Interviewer: How does the starting antibody Fv sit on its target, UPF0235 protein FVE67_08905 from bacteria?

Target: MSAIKPHPEGTLLRIHVQPKARRTELAGSHGEALKIRVAAPALEGRANRALLEFLAQTLDLKKADLELLSGERSREKTVLIRGVSPEEVSRRLDLR

Starting design: VH: EVQLVESGGGLVQPGGSLKLSCAASGFTINFYPMNWVRQAPGKGLEWVARIGGVGPPTDTYYADSVKDRFTISRDDSKNTAYLQMNNLKTEDTAVYYCARFNPKYGSKTAYWGQGTLVTVSS VL: QTVVTQEPSLTVSPGGTVTLTCGSSTGAVTDDHYPNWVQQKPGQAPRGLIGSTSNRYSGTPARFSGSLLGGKAALTLSGVQPEDEAEYYCLLGYGSIGVFGGGTKLTVL

The two are predicted to dock like this:
């Protein structure tokens, strides 16, 4: 899956963020990225924190297992998911 | 084992330029955020610059004191990060460390090199 | 303009407990500043201890803990050892940039 790629410590997840949503939720694909709506303004990293909290909850991981590797100031982001394989990430996100 | 080895320091006159290198081993540099942090003689640490991990996009960030004069970059084929320093000033005199850590978002490890000395003096 | 303030020096007895603090000139320190703590012993390179307020980096002894306390970031050392004598820096994030504090010299006597 183009949004999900291997990393030495686990899995890379490429994300397109839509901020200022009513609720934080998976919203399908945006090009080669996984689209996620985020219920937070795109201000001072609030959307980034909400995104990571959502991913931790959805993947049943601790927030410390996630790291935003790129896209701090962009809607296009790459997140490291530690200790979980690409296949298992796809399964936990219910992506086939 | 993870190692970071800085090089390229030396004596340079004010207004001059210098390019520092940070050779990484034990990991693929492209996968991780990399930082430069400096320490003037007898003084504390000052964060200088950061380059983000794999993109898109590749993010770069600079302290105000070096913005528009310094450029952080990396060459994945050489597994090396760089700091291009232009228009150097005497206050840029410091030991320059490279470090692998993300000062925000979830980092579980931090690795530091041993530093390289830059002296800006006429 | 933004200043990050730490105690210039502190003294603690071996086995004692000490708390180092890290304040911001912009107001209360929160998790959104992602406080980091860095140790540096004389003549050595810095060593990361804690990131994101309380997350110990790999290899950080359990006697080091991080928290938010009274509107500041805090590093608490419980059961201090002689080898903990060092300078300790906090790093706070402000948007895209980081600012180090001036450092705290911890003396163990």
């Amino acid at each position: 899956m183009s949004a999900i790629k291997p990393h030495p410590e686990g899995t890379l997840l490429r994300i397109h963020v839509q901020p200022k949503a009513r609720r934080t939720e998976l919203a399908g694909s945006h090009g080669e990225a996984l689209k996620i709506r985020v219920a937070a303004p795109a201000l001072e990293g609030r959307a980034n924190r909400a995104l990571l909290e959502f991913l931790a909850q959805t993947l049943d991981l601790k927030k410390a297992d996630l790291e935003l590797l790129s896209g701090e100031r962009s809607r296009e982001k790459t997140v490291l998911i530690r200790g979980v394989s690409p296949e298992e990430v796809s399964r936990r996100l219910d992506l086939r | 084992e993870v190692q970071l080895v800085e090089s390229g320091g030396g004596l340079v006159q004010p207004g001059g330029s210098l390019k520092l290198s940070c050779a990484a081993s034990g990991f693929t540099i492209n996968f991780y955020p990399m930082n430069w942090v400096r320490q003037a003689p007898g003084k504390g640490l000052e964060w200088v610059a950061r380059i983000g991990g794999v993109g898109p996009p590749t993010d770069t960030y600079y302290a105000d004191s070096v913005k528009d004069r310094f450029t952080i970059s990396r060459d994945d084929s050489k597994n090396t990060a760089y700091l291009q320093m232009n228009n150097l000033k005497t206050e840029d005199t410091a030991v320059y460390y490279c470090a692998r850590f993300n000062p925000k978002y979830g980092s579980k490890t931090a690795y530091w090199g041993q530093g390289t000395l830059v002296t800006v003096s006429s | 303009q933004t200043v990050v303030t730490q105690e210039p020096s502190l003294t603690v007895s071996p086995g004692g407990t000490v708390t180092l603090t890290c304040g911001s000139s912009t107001g209360a320190v929160t998790d959104d500043h992602y406080p980091n703590w860095v140790q540096q012993k004389p003549g050595q390179a810095p060593r990361g201890l804690i990131g994101s307020t309380s997350n110990r980096y790999s290899g950080t002894p359990a006697r080091f803990s991080g928290s938010l306390l009274g509107g500041k970031a805090a590093l608490t050392l419980s059961g201090v050892q002689p080898e903990d004598e060092a300078e300790y820096y906090c790093l706070l994030g402000y948007g895209s940039i980081g600012v180090f504090g001036g450092g705290t010299k911890l003396t163990v006597l």

Designer: All structures and outcomes here are model predictions, not experimental findings. Numbering runs sequentially along each chain, and binder residues are marked heavy or light.

The heavy chain dominates. Its CDR-H1 loop lies against target His7 to Glu9, while CDR-H2 follows target Leu69 to Glu72, largely through backbone hydrogen bonds. CDR-H3 reaches target Leu52, Glu67 and Glu72. Light Asp32 adds a salt bridge to target Arg49.

Interviewer: What happens with heavy D59T, N102E and Y105H together?

Designer: Heavy Asp59 hydrogen-bonds to the backbone of target Gly71 and Glu72, heavy Asn102 to target Glu67, and heavy Tyr105 to target Asn48 and Glu72. The mutant ranks far lower, with no reliable placement. A glutamate beside target Glu67 may be repelled, though no substitution is isolated.

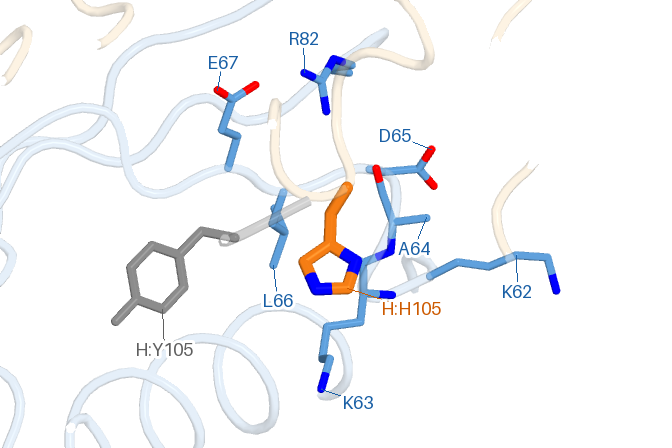
Heavy Y105H overlaid on the earlier pose, old side chain gray and new orange, with target residues including Ala64, Glu67 and Arg82 in blue. Dashes in these pictures mark polar contacts in a single prediction; only those that persist from model to model count as bonds in the text.

Interviewer: And heavy F31Y with light G95R?

Designer: Heavy Phe31 rests against target His7, Pro8 and Leu12, and light Gly95 grazes target Glu72. The modelled interface improves, making this the baseline. The tyrosine keeps the histidine and proline contacts, the arginine pairs with target Glu44, and CDR-H2 gains backbone hydrogen bonds. Either substitution could be responsible.

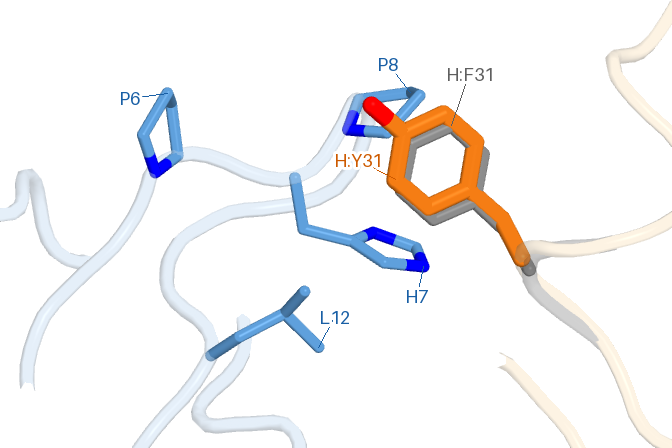
Heavy F31Y with target Pro6, His7, Pro8 and Leu12.

Interviewer: What about heavy G106V?

Designer: The glycine's backbone hydrogen-bonds to target Arg82. Predicted affinity is essentially unchanged, so the baseline stays. Valine keeps that bond and touches target Ala64, but heavy Lys108 leaves that alanine, so the effects may cancel.

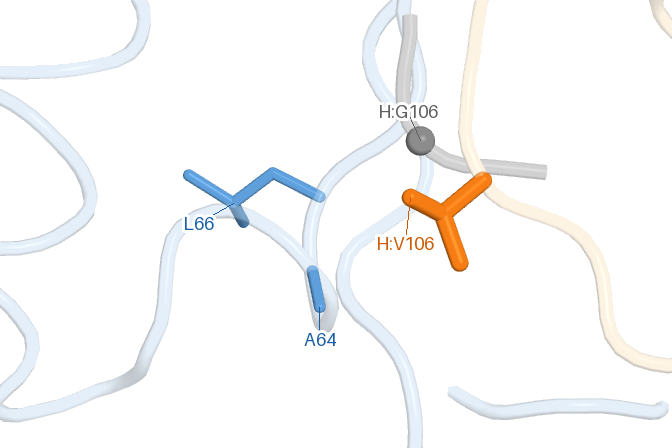
Heavy G106V with target Ala64 and Leu66.

Interviewer: How does heavy G52S fare?

Designer: This glycine only brushes target Leu69. The mutant ranks higher and becomes the baseline. Serine sits against target Ser70, perhaps filling a small gap, although heavy Pro33 and Asp59 each give up a contact.

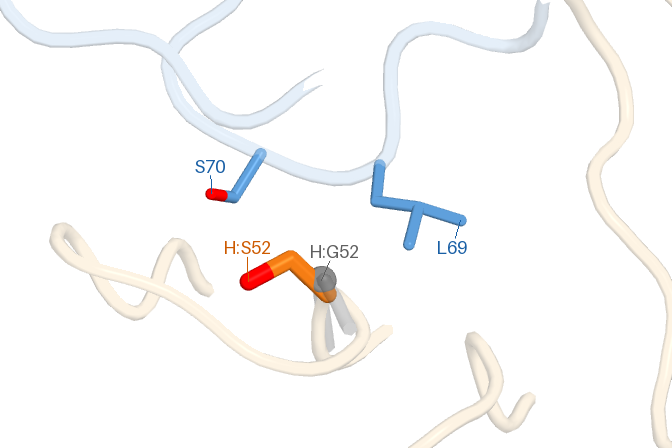
Heavy G52S with target Leu69 and Ser70.

Interviewer: And light N55Y?

Designer: The asparagine has no lasting contact with the target. The ranking holds level, and the substitution is dropped. Tyrosine makes no stable contact either, which probably explains it.

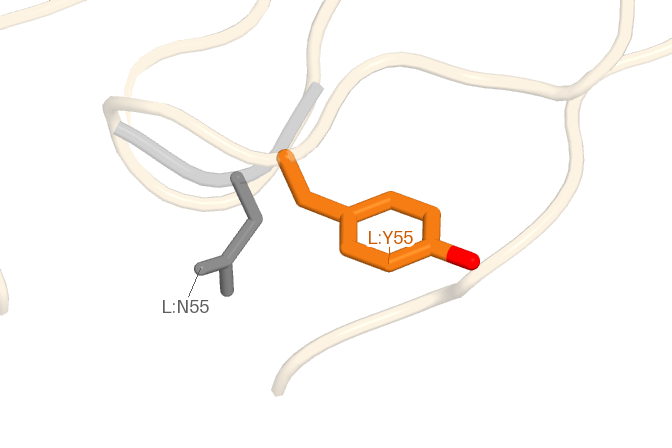
Light N55Y, with no target residue near enough to draw.

Interviewer: What does heavy Y105M do?

Designer: The tyrosine lies against target Leu52, Glu67 and Leu68 and hydrogen-bonds to target Asn48 and Glu72. Predicted affinity decreases. Of those partners, methionine keeps only Leu52, suggesting that a flexible chain cannot cover this partly polar patch as tyrosine does.

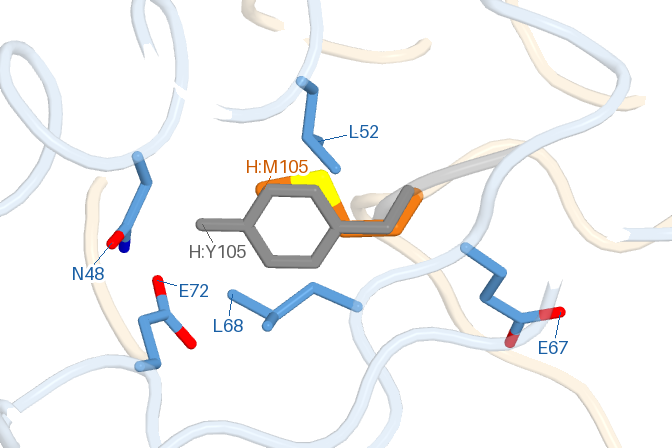
Heavy Y105M with target Asn48, Leu52, Glu67, Leu68 and Glu72.

Interviewer: Suppose heavy V54G and G106V come with light R95G?

Designer: Heavy Val54 touches target Leu12 and Ser70, heavy Gly106 bonds to target Arg82, and light Arg95 now sits near the similarly charged target Arg73. This is a better predicted binder, and all three substitutions enter the baseline.

Heavy Val106 meets target Ala64, and heavy Tyr61 and light Ser96 gain hydrogen bonds to target Glu72, though several others disappear. Relief of charge repulsion or a freer CDR-H2 may help. Heavy G106V alone is neutral, so the gain probably needs at least one of the glycines.

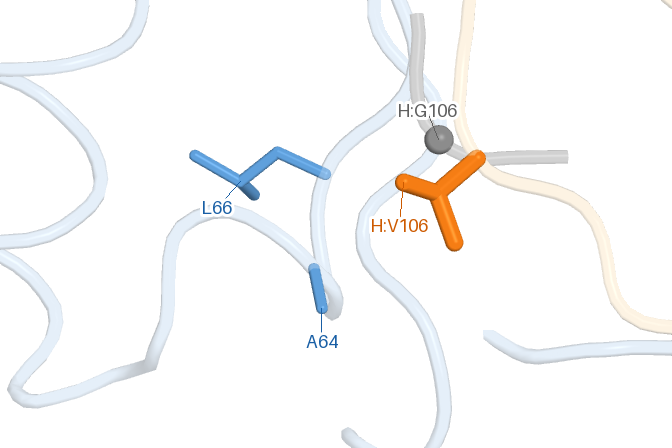
Heavy G106V with target Ala64 and Leu66.

Interviewer: What about heavy G55S and N102D?

Designer: Heavy Gly55 skims target Ser70 and Thr78, while heavy Asn102 hydrogen-bonds to target Glu67. The modelled interface deteriorates sharply, and no dependable pose emerges. Again an acid may be repelled by that glutamate, but losing glycine's flexibility could also matter.

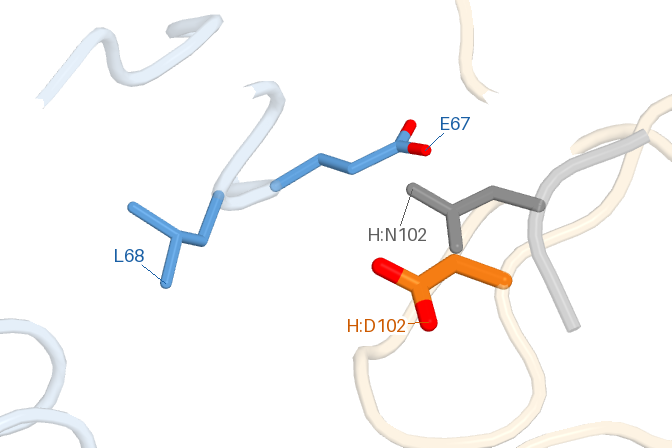
Heavy N102D with target Glu67 and Leu68.

Interviewer: And heavy G55D and V106T with light D32G?

Designer: Heavy Gly55 lies lightly against the target, heavy Val106 touches target Ala64, and light Asp32 pairs with target Arg49. Predicted affinity decreases greatly. Threonine preserves valine's contacts and the new aspartate reaches target Lys5, but the light-chain salt bridge goes, as do heavy Pro56's backbone bonds. Those losses plausibly outweigh the new charge pair.

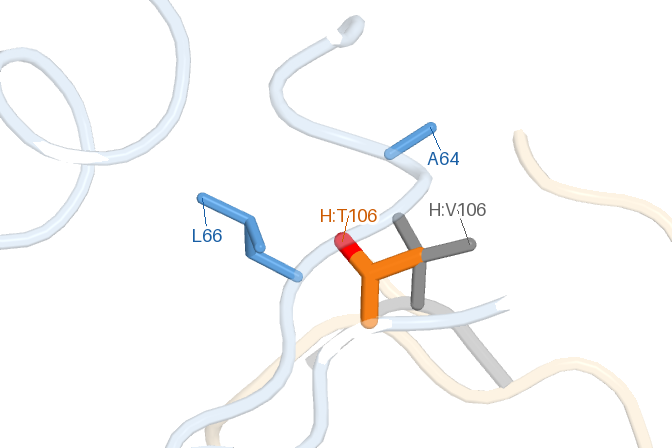
Heavy V106T with target Ala64 and Leu66.

Interviewer: How about heavy K104L, Y105T and K108P?

Designer: Heavy Lys104 forms a salt bridge with target Glu72, heavy Tyr105 covers target Leu52, Glu67 and Leu68, and heavy Lys108 grazes target Arg82. The mutant ranks lower. Proline contacts that arginine, but the salt bridge vanishes and threonine reaches only target Glu67. Lost charge pairing and lost packing may both contribute.

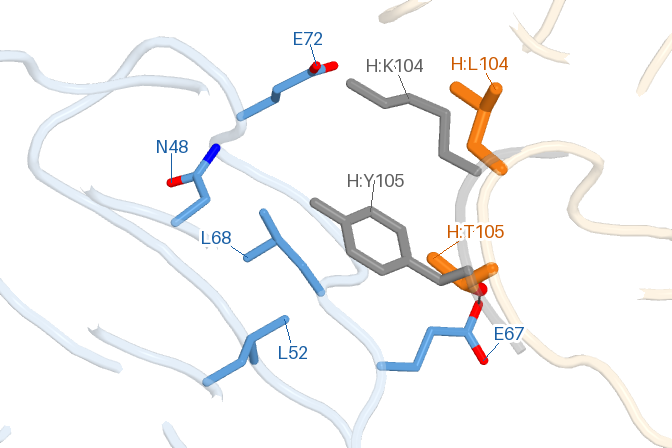
Heavy Y105T and K104L with target Asn48, Leu52, Glu67, Leu68 and Glu72.

Interviewer: What does light N55Y do on this baseline?

Designer: The asparagine still has no regular partner. Predicted affinity stays about the same, and the baseline stands. Tyrosine now reaches target Ala64, while light Ser96 loses its bond to target Glu72, possibly an even trade.

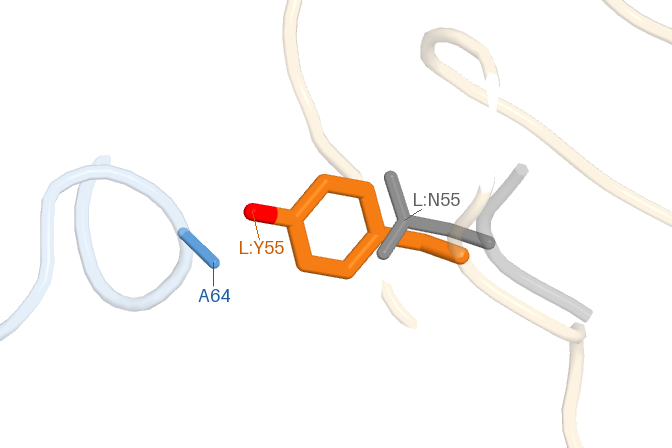
Light N55Y with target Ala64.

Interviewer: And heavy P33Y?

Designer: The proline makes only glancing contact with target Glu67 and Leu69. The mutant is a much poorer predicted binder. Tyrosine does settle against that leucine, so the contacts don't explain the result. Perhaps the loop needs proline's compactness or rigidity.

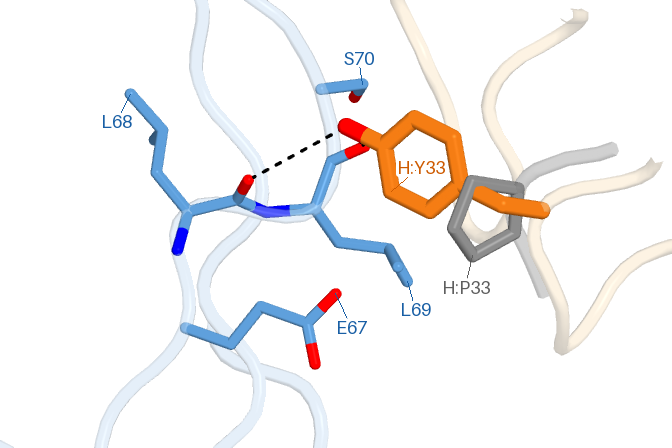
Heavy P33Y with target Glu67, Leu68, Leu69 and Ser70.

Interviewer: What about heavy P33H with K104Y?

Designer: That replaces the same proline and the lysine paired with target Glu72. The mutant ranks far lower. Histidine contacts target Leu69, the new tyrosine scarcely reaches the glutamate, and heavy Tyr105 comes off target Leu52 and Leu68. Added bulk and the missing charge are both plausible causes.

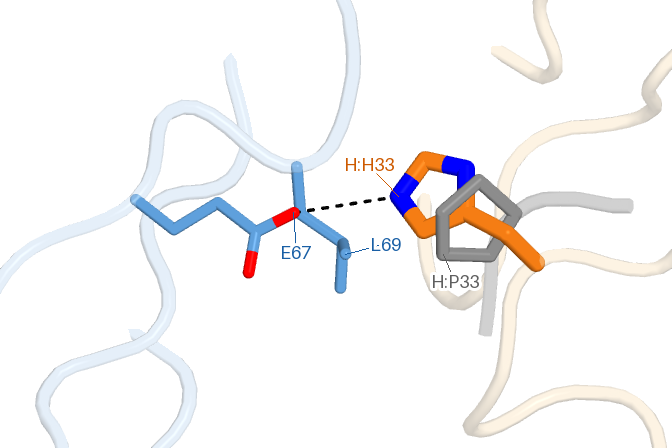
Heavy P33H with target Glu67 and Leu69.

Interviewer: How do heavy S52M and D59L fare?

Designer: The serine touches target Ser70, and the aspartate bonds to the backbone of target Gly71 and Glu72. The modelled interface deteriorates severely, leaving no trustworthy pose. Leucine's side chain cannot make those bonds, and methionine may crowd a tight space.

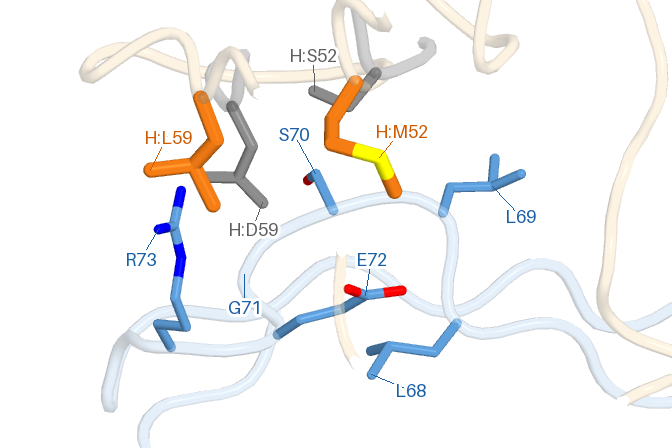
Heavy D59L and S52M overlaid on the earlier pose, with target Leu68 through Arg73.

Interviewer: And heavy A110S?

Designer: The alanine makes no consistent target contact. The mutant ranks about level and is not kept. Serine also stays clear, which probably explains it, although light Ser96 loses its bond to target Glu72.

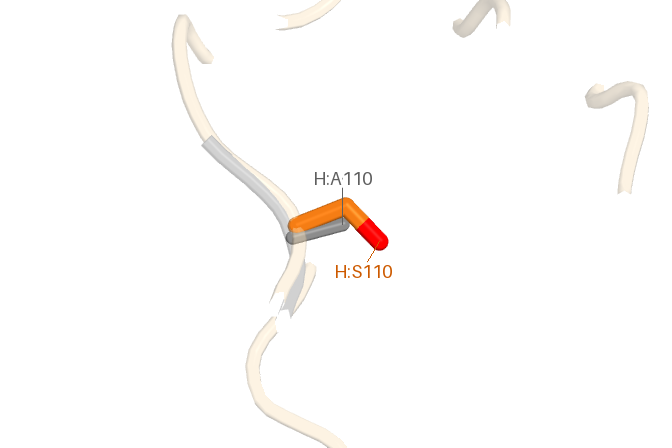
Heavy A110S, with no target residue near enough to draw.

Interviewer: What happens with heavy P57L and Y105W?

Designer: The proline contacts target Ser70, Gly71 and Glu76, and the tyrosine covers the patch around target Leu52. Predicted affinity decreases steeply. Tryptophan keeps that patch and adds target Asn48, but the new leucine retains only target Glu76, and heavy residues 56, 57 and 60 lose backbone bonds. That suggests a disturbed CDR-H2, without clearing the tryptophan.

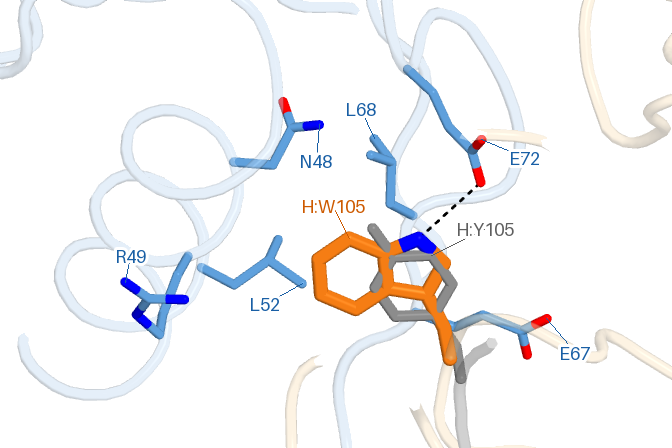
Heavy Y105W with target residues including Asn48, Leu52, Glu67 and Leu68.

Interviewer: And heavy G53K with G55T?

Designer: Both glycines lightly touch the target around its Ser70. This is a far poorer predicted binder. Lysine contacts target Leu69, Ser70 and Thr78, but threonine finds no steady partner, and heavy Pro56 loses its backbone bonds and its contact with target Arg14. The turn may need conformations that glycine adopts most easily.

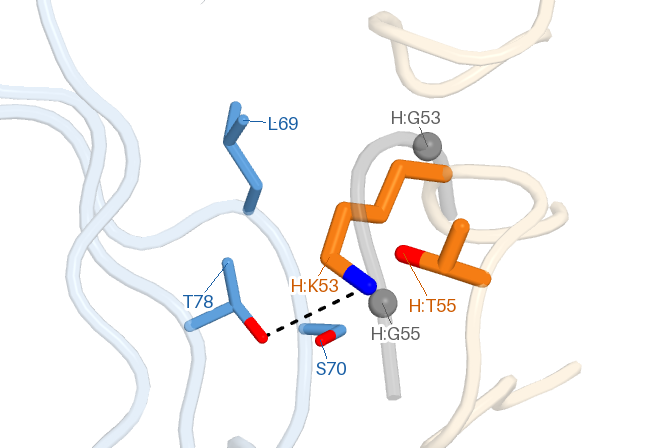
Heavy G53K and G55T with target Leu69, Ser70 and Thr78.

Interviewer: Which design comes out best?

Designer: The one carrying heavy F31Y, G52S, V54G and G106V, with light position 95 back at glycine. It ranks far higher than the start, and its interface is confidently predicted.

Final design: VH: EVQLVESGGGLVQPGGSLKLSCAASGFTINYYPMNWVRQAPGKGLEWVARISGGGPPTDTYYADSVKDRFTISRDDSKNTAYLQMNNLKTEDTAVYYCARFNPKYVSKTAYWGQGTLVTVSS VL: QTVVTQEPSLTVSPGGTVTLTCGSSTGAVTDDHYPNWVQQKPGQAPRGLIGSTSNRYSGTPARFSGSLLGGKAALTLSGVQPEDEAEYYCLLGYGSIGVFGGGTKLTVL

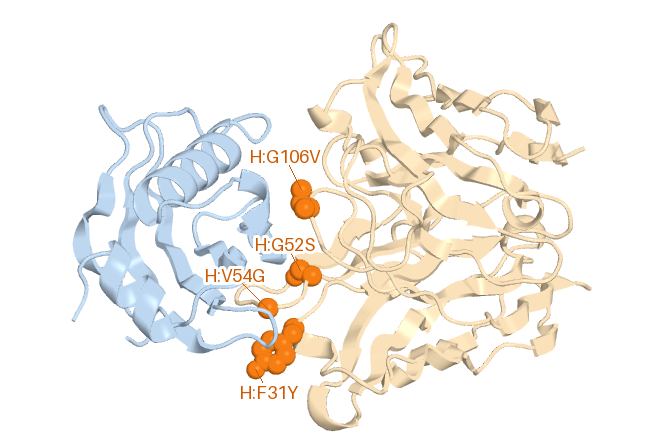
The final complex, target pale blue and binder pale orange, with side chains that differ from the start as orange spheres.

Interviewer: So what does this target want from a binder?

Designer: The predictions favor a CDR-H2 that fits closely along target Ser70 to Glu72. That means a small serine at heavy 52, glycines at heavy 53 to 55, prolines at heavy 56 and 57, and heavy Asp59 accepting backbone hydrogen bonds.

They also favor neutral, polar heavy Asn102 beside target Glu67, positive heavy Lys104 against target Glu72, and negative light Asp32 against target Arg49. Heavy Tyr105 covers target Leu52 and Leu68, while heavy Tyr31 and Tyr32 lie against target His7. Many of these preferences come from combined substitutions, so the clearest evidence is for heavy Ser52, Pro33 and Tyr105.

The predictions argue against acids at heavy 102, large rings at heavy 33, non-aromatic replacements at heavy 105 and extra bulk in CDR-H2. In these models, new side-chain contacts do not make up for losing the backbone hydrogen bonds of heavy Pro56.